# Side-chain swaps in a nanobody against a Roseateles DUF6916 family protein

A binder at this site had to cover nonpolar side chains on a helix and a loop while also meeting a strand that carried both positive and negative charge. The target was a DUF6916 family protein from Roseateles, and the binder a 126-residue nanobody. All structures and binding changes were computed, and none was measured experimentally.

Target sequence: MEPSYPQHQTFAPLLGERFELQYAGGETLSAELIEARPLGKAWLEGGRAPFSLLFKGPSAPALPQQIFRLAHPALQALDVFLVPVEAHADGVRYEAVFN

Starting nanobody: QVQLVESGGGLVQAGDSLRLSCAASGRTSDIYNYAWFRQAPGKEREFVAAINIIRGRTYYADSVRGRFTISKDNAKNTVNLRMNSLKSEDTAIYYCAASEYAMSPERREEKDYYYWGQGTQVTVSS

Residues were numbered sequentially along each chain, without an antibody numbering scheme. The target site included helical His8, Gln9 and Ala12, loop residues Pro13 and Leu15, and strand residues Glu17 and Ile34 through Pro38. Every swap was made in the nanobody and compared with the parent, the best design up to that round.

## Ser104 to Arg

Ser104, in CDR3, had no persistent contact with the target. Replacing it with Arg was predicted to help binding, and the variant became the parent. The new side chain only grazed target Ile34, too little to explain the gain.

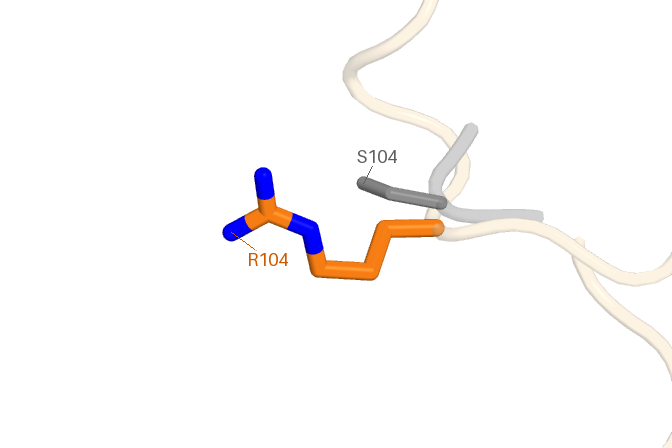
Ser104 to Arg, with the old side chain gray and the new one orange; target residues, blue in the close-ups, lie too far away to be drawn here. In every panel, a dashed line is a polar contact in that particular model; the text counts only contacts that most of the models share.

## Met103 to Val

Met103 of CDR3 lightly touched target Leu15 and Ile34. The Val variant showed greatly reduced predicted binding and was discarded. No reliable complex emerged. A short, β-branched residue may have distorted the loop, since the loss of such light contacts seemed an insufficient cause.

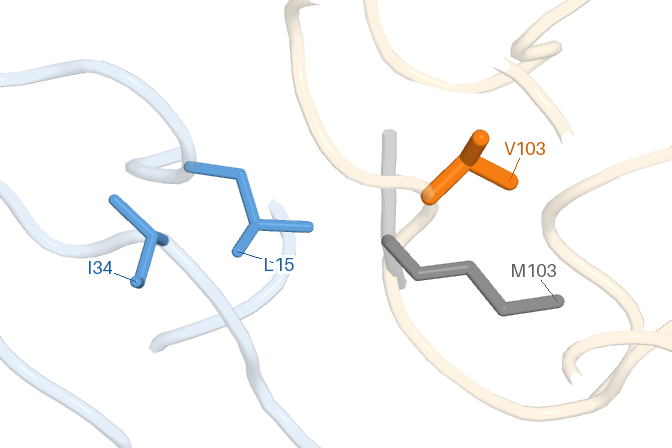
Met103 to Val, with target Leu15 and Ile34.

## Glu100 to Met and Met103 to Lys

In CDR3, Glu100 hydrogen-bonded through its backbone to target His8, while Met103 brushed target Leu15 and Ile34. Scoring the pair suggested much poorer binding, so the parent stayed. The binding mode became uncertain. Lys may have put charge into nonpolar surroundings, but the two swaps could not be separated.

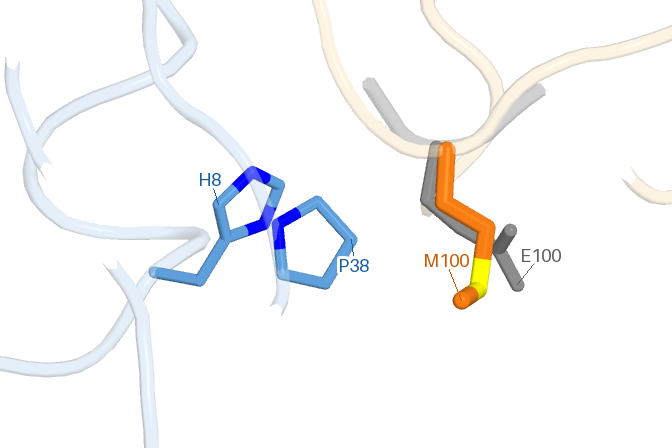
Glu100 to Met, overlaid on the parent's pose, with target His8 and Pro38.

## Tyr32 to Ile and Tyr114 to His

Tyr32 of CDR1 rested against target His8 and Ala12, and Tyr114 of CDR3 skimmed target Arg37 and Pro38. Together, the swaps were predicted to hurt binding severely and were dropped. The nanobody could no longer be placed reliably, perhaps because smaller side chains covered less of both the helix and the strand.

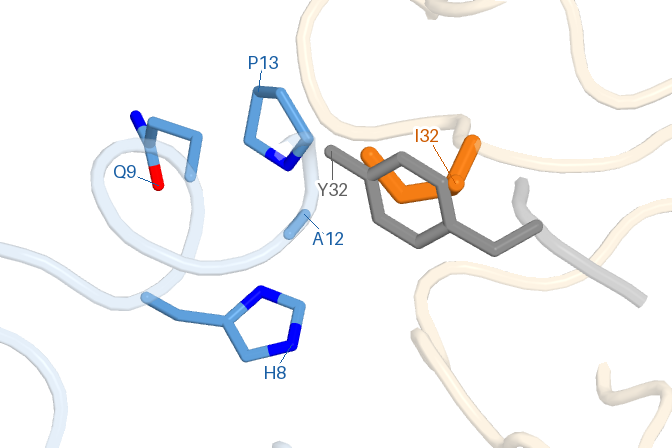
Tyr32 to Ile, with target His8, Gln9, Ala12 and Pro13.

## Tyr114 to His

This round changed only Tyr114, with its light contacts to target Arg37 and Pro38. The His variant showed reduced predicted binding and was not kept. His114 made no lasting contact, nanobody Tyr101 lost its hydrogen bond and packing with target Glu35, and nanobody Arg55 stopped resting on target Gly16. The larger ring may therefore have steadied the wider interface. This smaller loss also implicated Ile32 in the previous round.

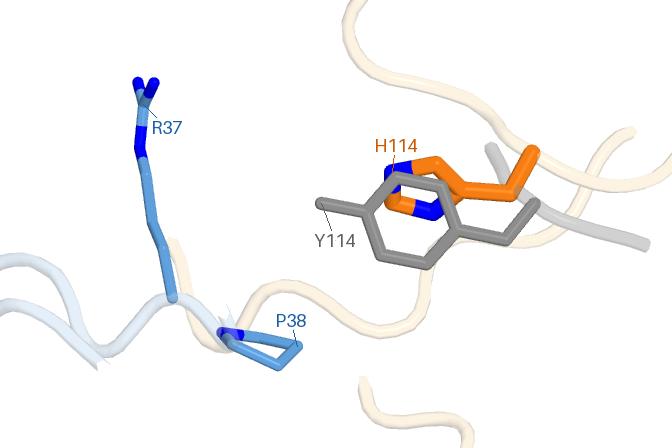
Tyr114 to His, with target Arg37 and Pro38.

## Ile54 to Val and Arg104 to Asp

Ile54 of CDR2 lay against target Pro13 and Leu15, while Arg104 grazed target Ile34. Scoring the double swap suggested better binding, and both changes passed into the new parent. Val54 kept only the Pro13 contact, Asp104 still grazed Ile34, and nanobody Arg55 lost its hydrogen bond to the target Leu15 backbone. These contacts did not explain the gain, although position 104 evidently tolerated either charge.

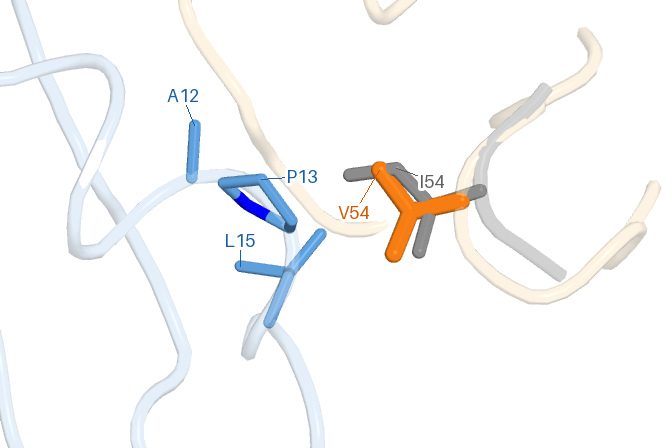
Ile54 to Val, with target Ala12, Pro13 and Leu15.

## Arg55 to Leu and Ala102 to Pro

Arg55 of CDR2 now touched target Gly16 and hydrogen-bonded to its backbone. Ala102 of CDR3 nestled against target Ala12 and Leu15 and formed a backbone-to-backbone hydrogen bond with target Ala36. The combination was predicted to hurt binding badly and was discarded. No dependable pose remained. Proline lacks an amide hydrogen and Leu a polar side chain, so either swap could have broken a hydrogen bond.

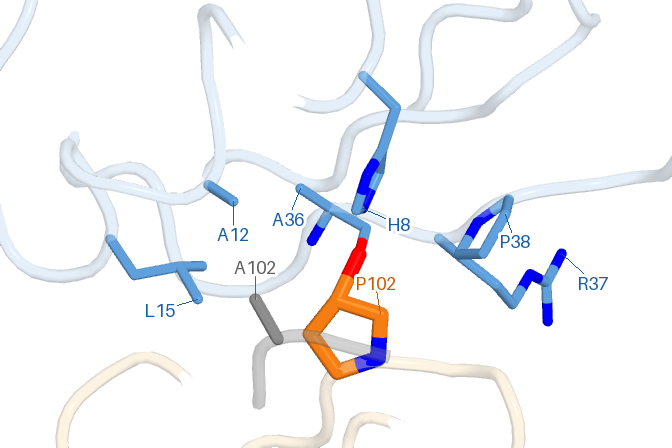
Ala102 to Pro, with target His8, Ala12, Leu15 and Ala36 through Pro38.

## Ala102 to Tyr and Arg107 to Tyr

Ala102 contacted target Ala12, Leu15 and Ala36, while Arg107 of CDR3 lay along target Glu35 and formed a salt bridge with it. The double Tyr variant showed sharply reduced predicted binding, and the parent stood. Its placement was unresolved. A ring may not have fitted where a methyl group had sat, and neutral Tyr107 could not preserve the salt bridge.

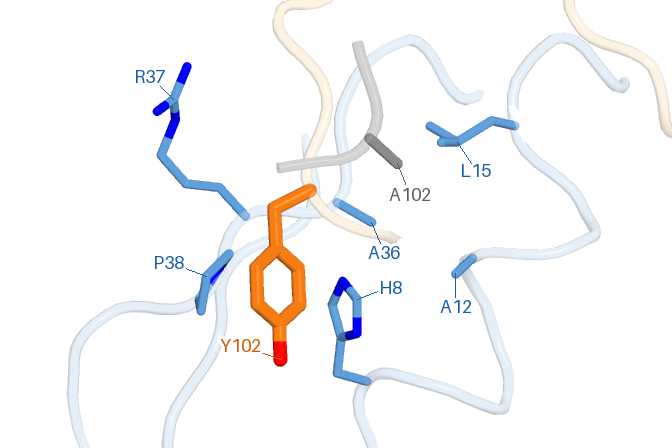
Ala102 to Tyr, with target His8, Ala12, Leu15 and Ala36 through Pro38.

## Glu100 to Tyr

Glu100 bound target His8 through a backbone hydrogen bond. Scoring the Tyr swap suggested far poorer binding, and Glu was retained. No credible complex was obtained. Because Tyr offered the same backbone, the cause probably lay in added bulk or lost charge close to target Pro38.

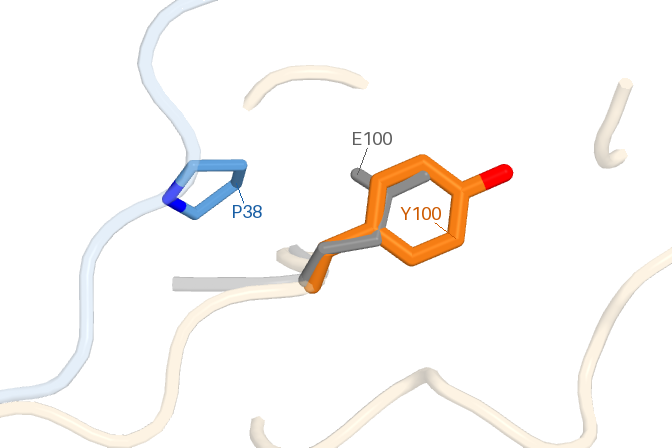
Glu100 to Tyr, overlaid on the parent's pose, with target Pro38.

## Arg55 to Lys and Tyr101 to Phe

Arg55 engaged target Gly16. Tyr101 of CDR3 lay across target Glu35 and Arg37, hydrogen-bonding to the former. The two swaps were predicted to help binding, and the variant became the parent. Lys55 formed a salt bridge with target Glu17, and Phe101 gave up the hydrogen bond but covered target Glu35, Ala36 and Arg37. The new charge pair, the broader packing or both may have outweighed a new close approach of nanobody Arg107 to the like-charged target Arg37.

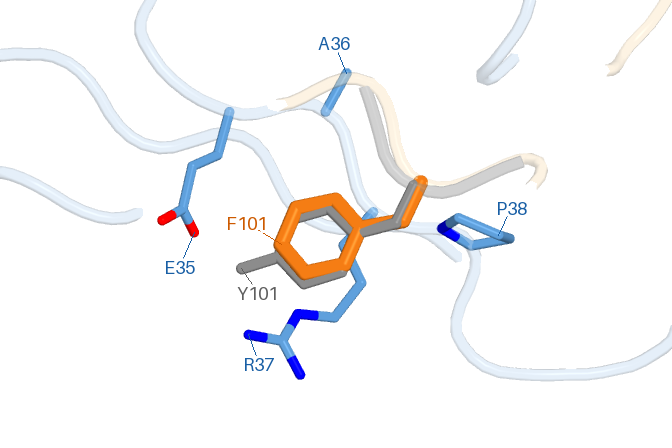
Tyr101 to Phe, with target Glu35, Ala36, Arg37 and Pro38.

## Phe101 to Ser

Phe101 spanned target Glu35, Ala36 and Arg37. The Ser variant showed greatly reduced predicted binding and was set aside. Ser101 reached only Arg37. Nanobody Arg107 and Lys111 no longer sat near that positive charge, but any relief apparently counted for less than the ring's coverage of the strand.

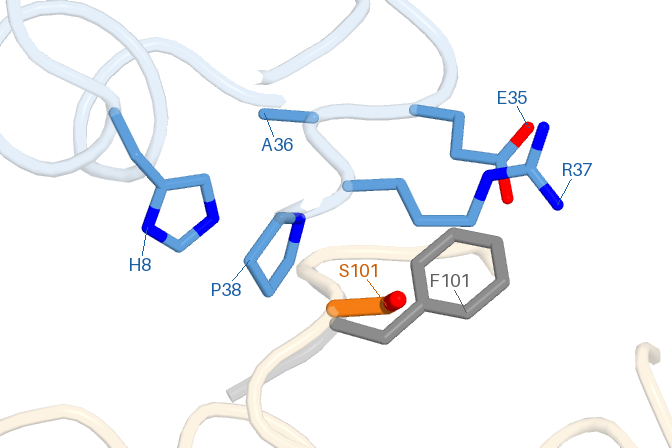
Phe101 to Ser, with target His8 and Glu35 through Pro38.

## Asp112 to Glu and Tyr114 to Phe

Asp112 of CDR3 made marginal contact with target Arg37, and Tyr114 now sat against target Pro38. Scoring this pair suggested poorer binding, so neither swap was kept. Glu112 formed a salt bridge with Arg37, nanobody Lys111 moved away from that residue, and Phe114 still met Pro38. Nanobody Val54 also reached target Leu15. These seemingly favorable contacts left the loss unexplained.

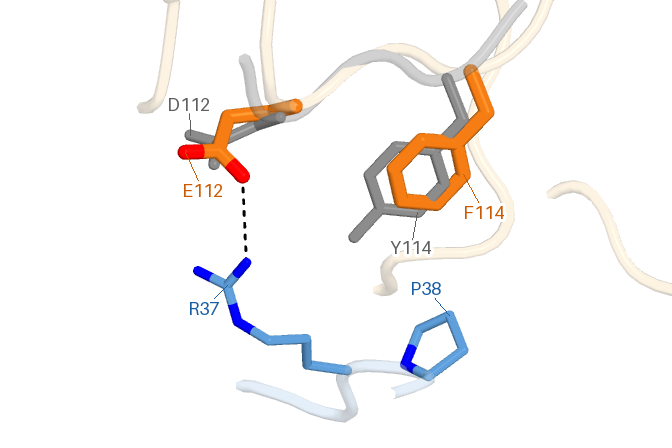
Tyr114 to Phe and Asp112 to Glu, with target Arg37 and Pro38.

## Arg57 to Val

Arg57 of CDR2 had no regular partner on the target. Val was predicted to leave binding essentially unchanged, and the parent was retained. Val57 made no stable contact either, consistent with a position outside the interface.

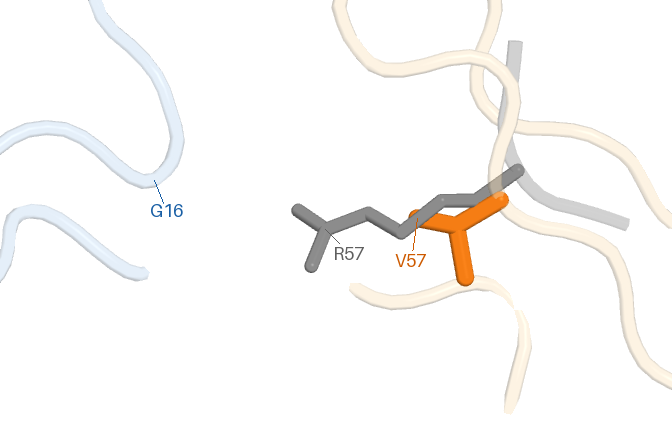
Arg57 to Val, with target Gly16.

## Glu100 to Asp and Phe101 to Tyr

Glu100 bonded to target His8 and by now also leaned on target Pro38, while Phe101 covered target Glu35 through Arg37. The variant showed strongly reduced predicted binding and was dropped. Asp100 kept the backbone bond, but both it and nanobody Tyr114 lost their packing against Pro38. Tyr101 regained the Glu35 hydrogen bond while leaving Ala36, and nanobody Arg57 paired with target Glu32. Since earlier parents had carried Tyr101, the shortened acid was the likelier cause, though it was not tested alone.

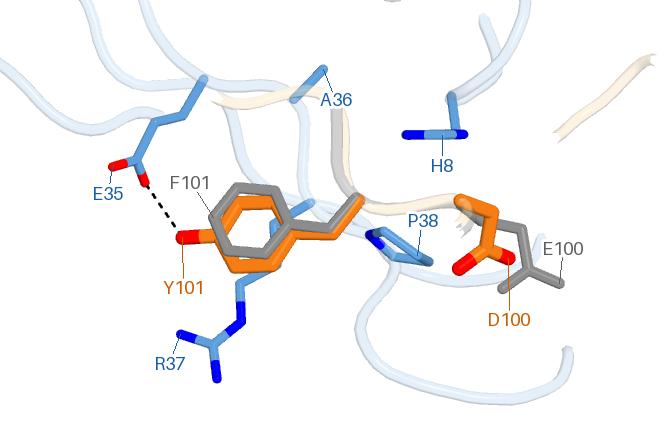
Phe101 to Tyr and Glu100 to Asp, with target His8 and Glu35 through Pro38.

## Ala102 to Val and Tyr114 to Gly

Ala102 sat against target Ala12 and Leu15, bonded to target Ala36, and Tyr114 covered target Pro38. Scoring the swaps suggested much poorer binding, and the parent was kept. No convincing pose was found. Val may have crowded a tight space, while Gly removed the ring altogether; either could have been responsible.

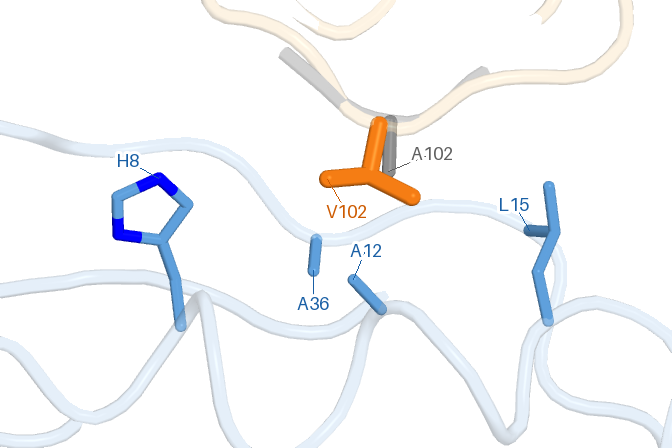
Ala102 to Val, with target His8, Ala12, Leu15 and Ala36.

## Ile53 to Leu and Tyr114 to Asp

Ile53 of CDR2 had no sustained target contact, whereas Tyr114 rested on target Pro38. The pair was predicted to hurt binding markedly and was discarded. Neither new residue held a contact, nanobody Asp30 lost its packing against target Gln9, and nanobody Lys111 drew away from target Arg37. A small acid was probably a poor partner for proline's nonpolar ring, although Leu53 may have contributed.

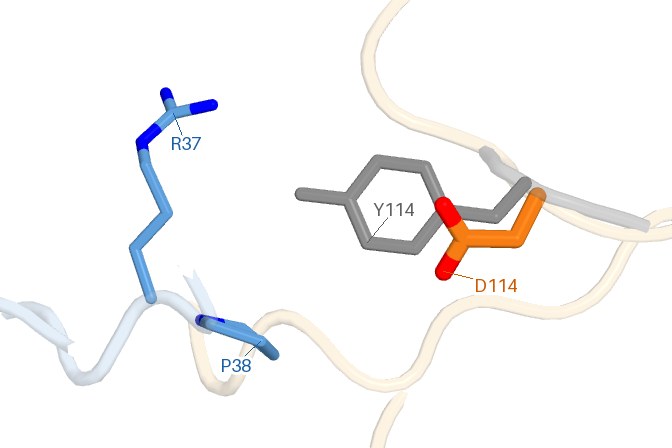
Tyr114 to Asp, with target Arg37 and Pro38.

## Tyr32 to Val

Tyr32 lay against His8 and Ala12 on the target helix. The Val variant showed greatly reduced predicted binding and was not adopted. As with the pair containing Ile32, no trustworthy complex resulted, suggesting that a branched aliphatic side chain could not replace the broad aromatic face.

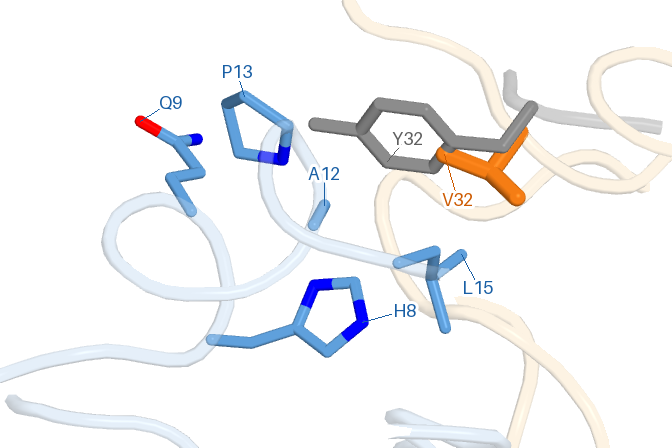
Tyr32 to Val, with target His8, Gln9, Ala12, Pro13 and Leu15.

## The final design and what the site favored

The best design carried Ile54 to Val, Arg55 to Lys, Tyr101 to Phe and Ser104 to Asp, the last by way of Arg. Its interface was modelled with confidence, and its predicted binding was far better than that of the starting nanobody.

Final nanobody: QVQLVESGGGLVQAGDSLRLSCAASGRTSDIYNYAWFRQAPGKEREFVAAINIVKGRTYYADSVRGRFTISKDNAKNTVNLRMNSLKSEDTAIYYCAASEFAMDPERREEKDYYYWGQGTQVTVSS

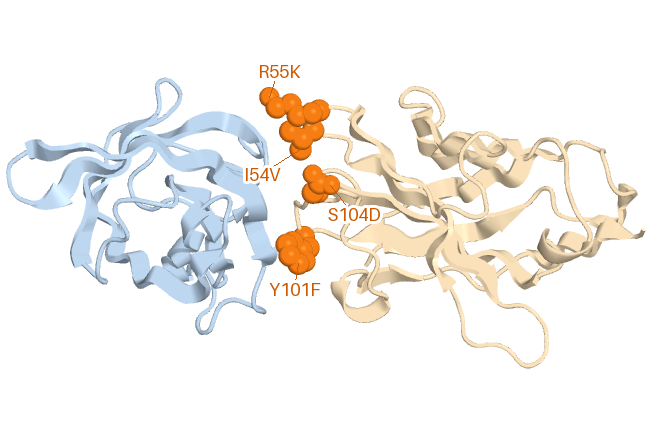
The final complex, with the target pale blue, the nanobody pale orange and the side chains that differ from the start as orange spheres.

The predictions favored a core built on nanobody positions 100 to 102. Glu100 bonded to target His8 and reached Pro38, an aromatic ring at 101 covered target Glu35 through Arg37, and small Ala102 fitted against target Ala12 and Leu15 while pairing with the Ala36 backbone. On the flanks, they favored Tyr32 against the target helix, Tyr114 on target Pro38 and Met at 103. Nanobody Val54 met target Pro13, and the polar contacts were completed by nanobody Asp30 with target Gln9, Lys55 with target Glu17 and Arg107 with target Glu35. Nanobody positions 57 and 104 appeared tolerant.

The predictions argued against shrinking the rings at 32, 101 or 114, and against replacing Glu100 or Met103. Larger residues or proline at 102 also looked unfavorable, although they were only tested in pairs. New salt bridges and relief of charge repulsion near target Arg37 did not guarantee better predicted binding, so the packing on the helix and strand appeared to be the first thing to preserve.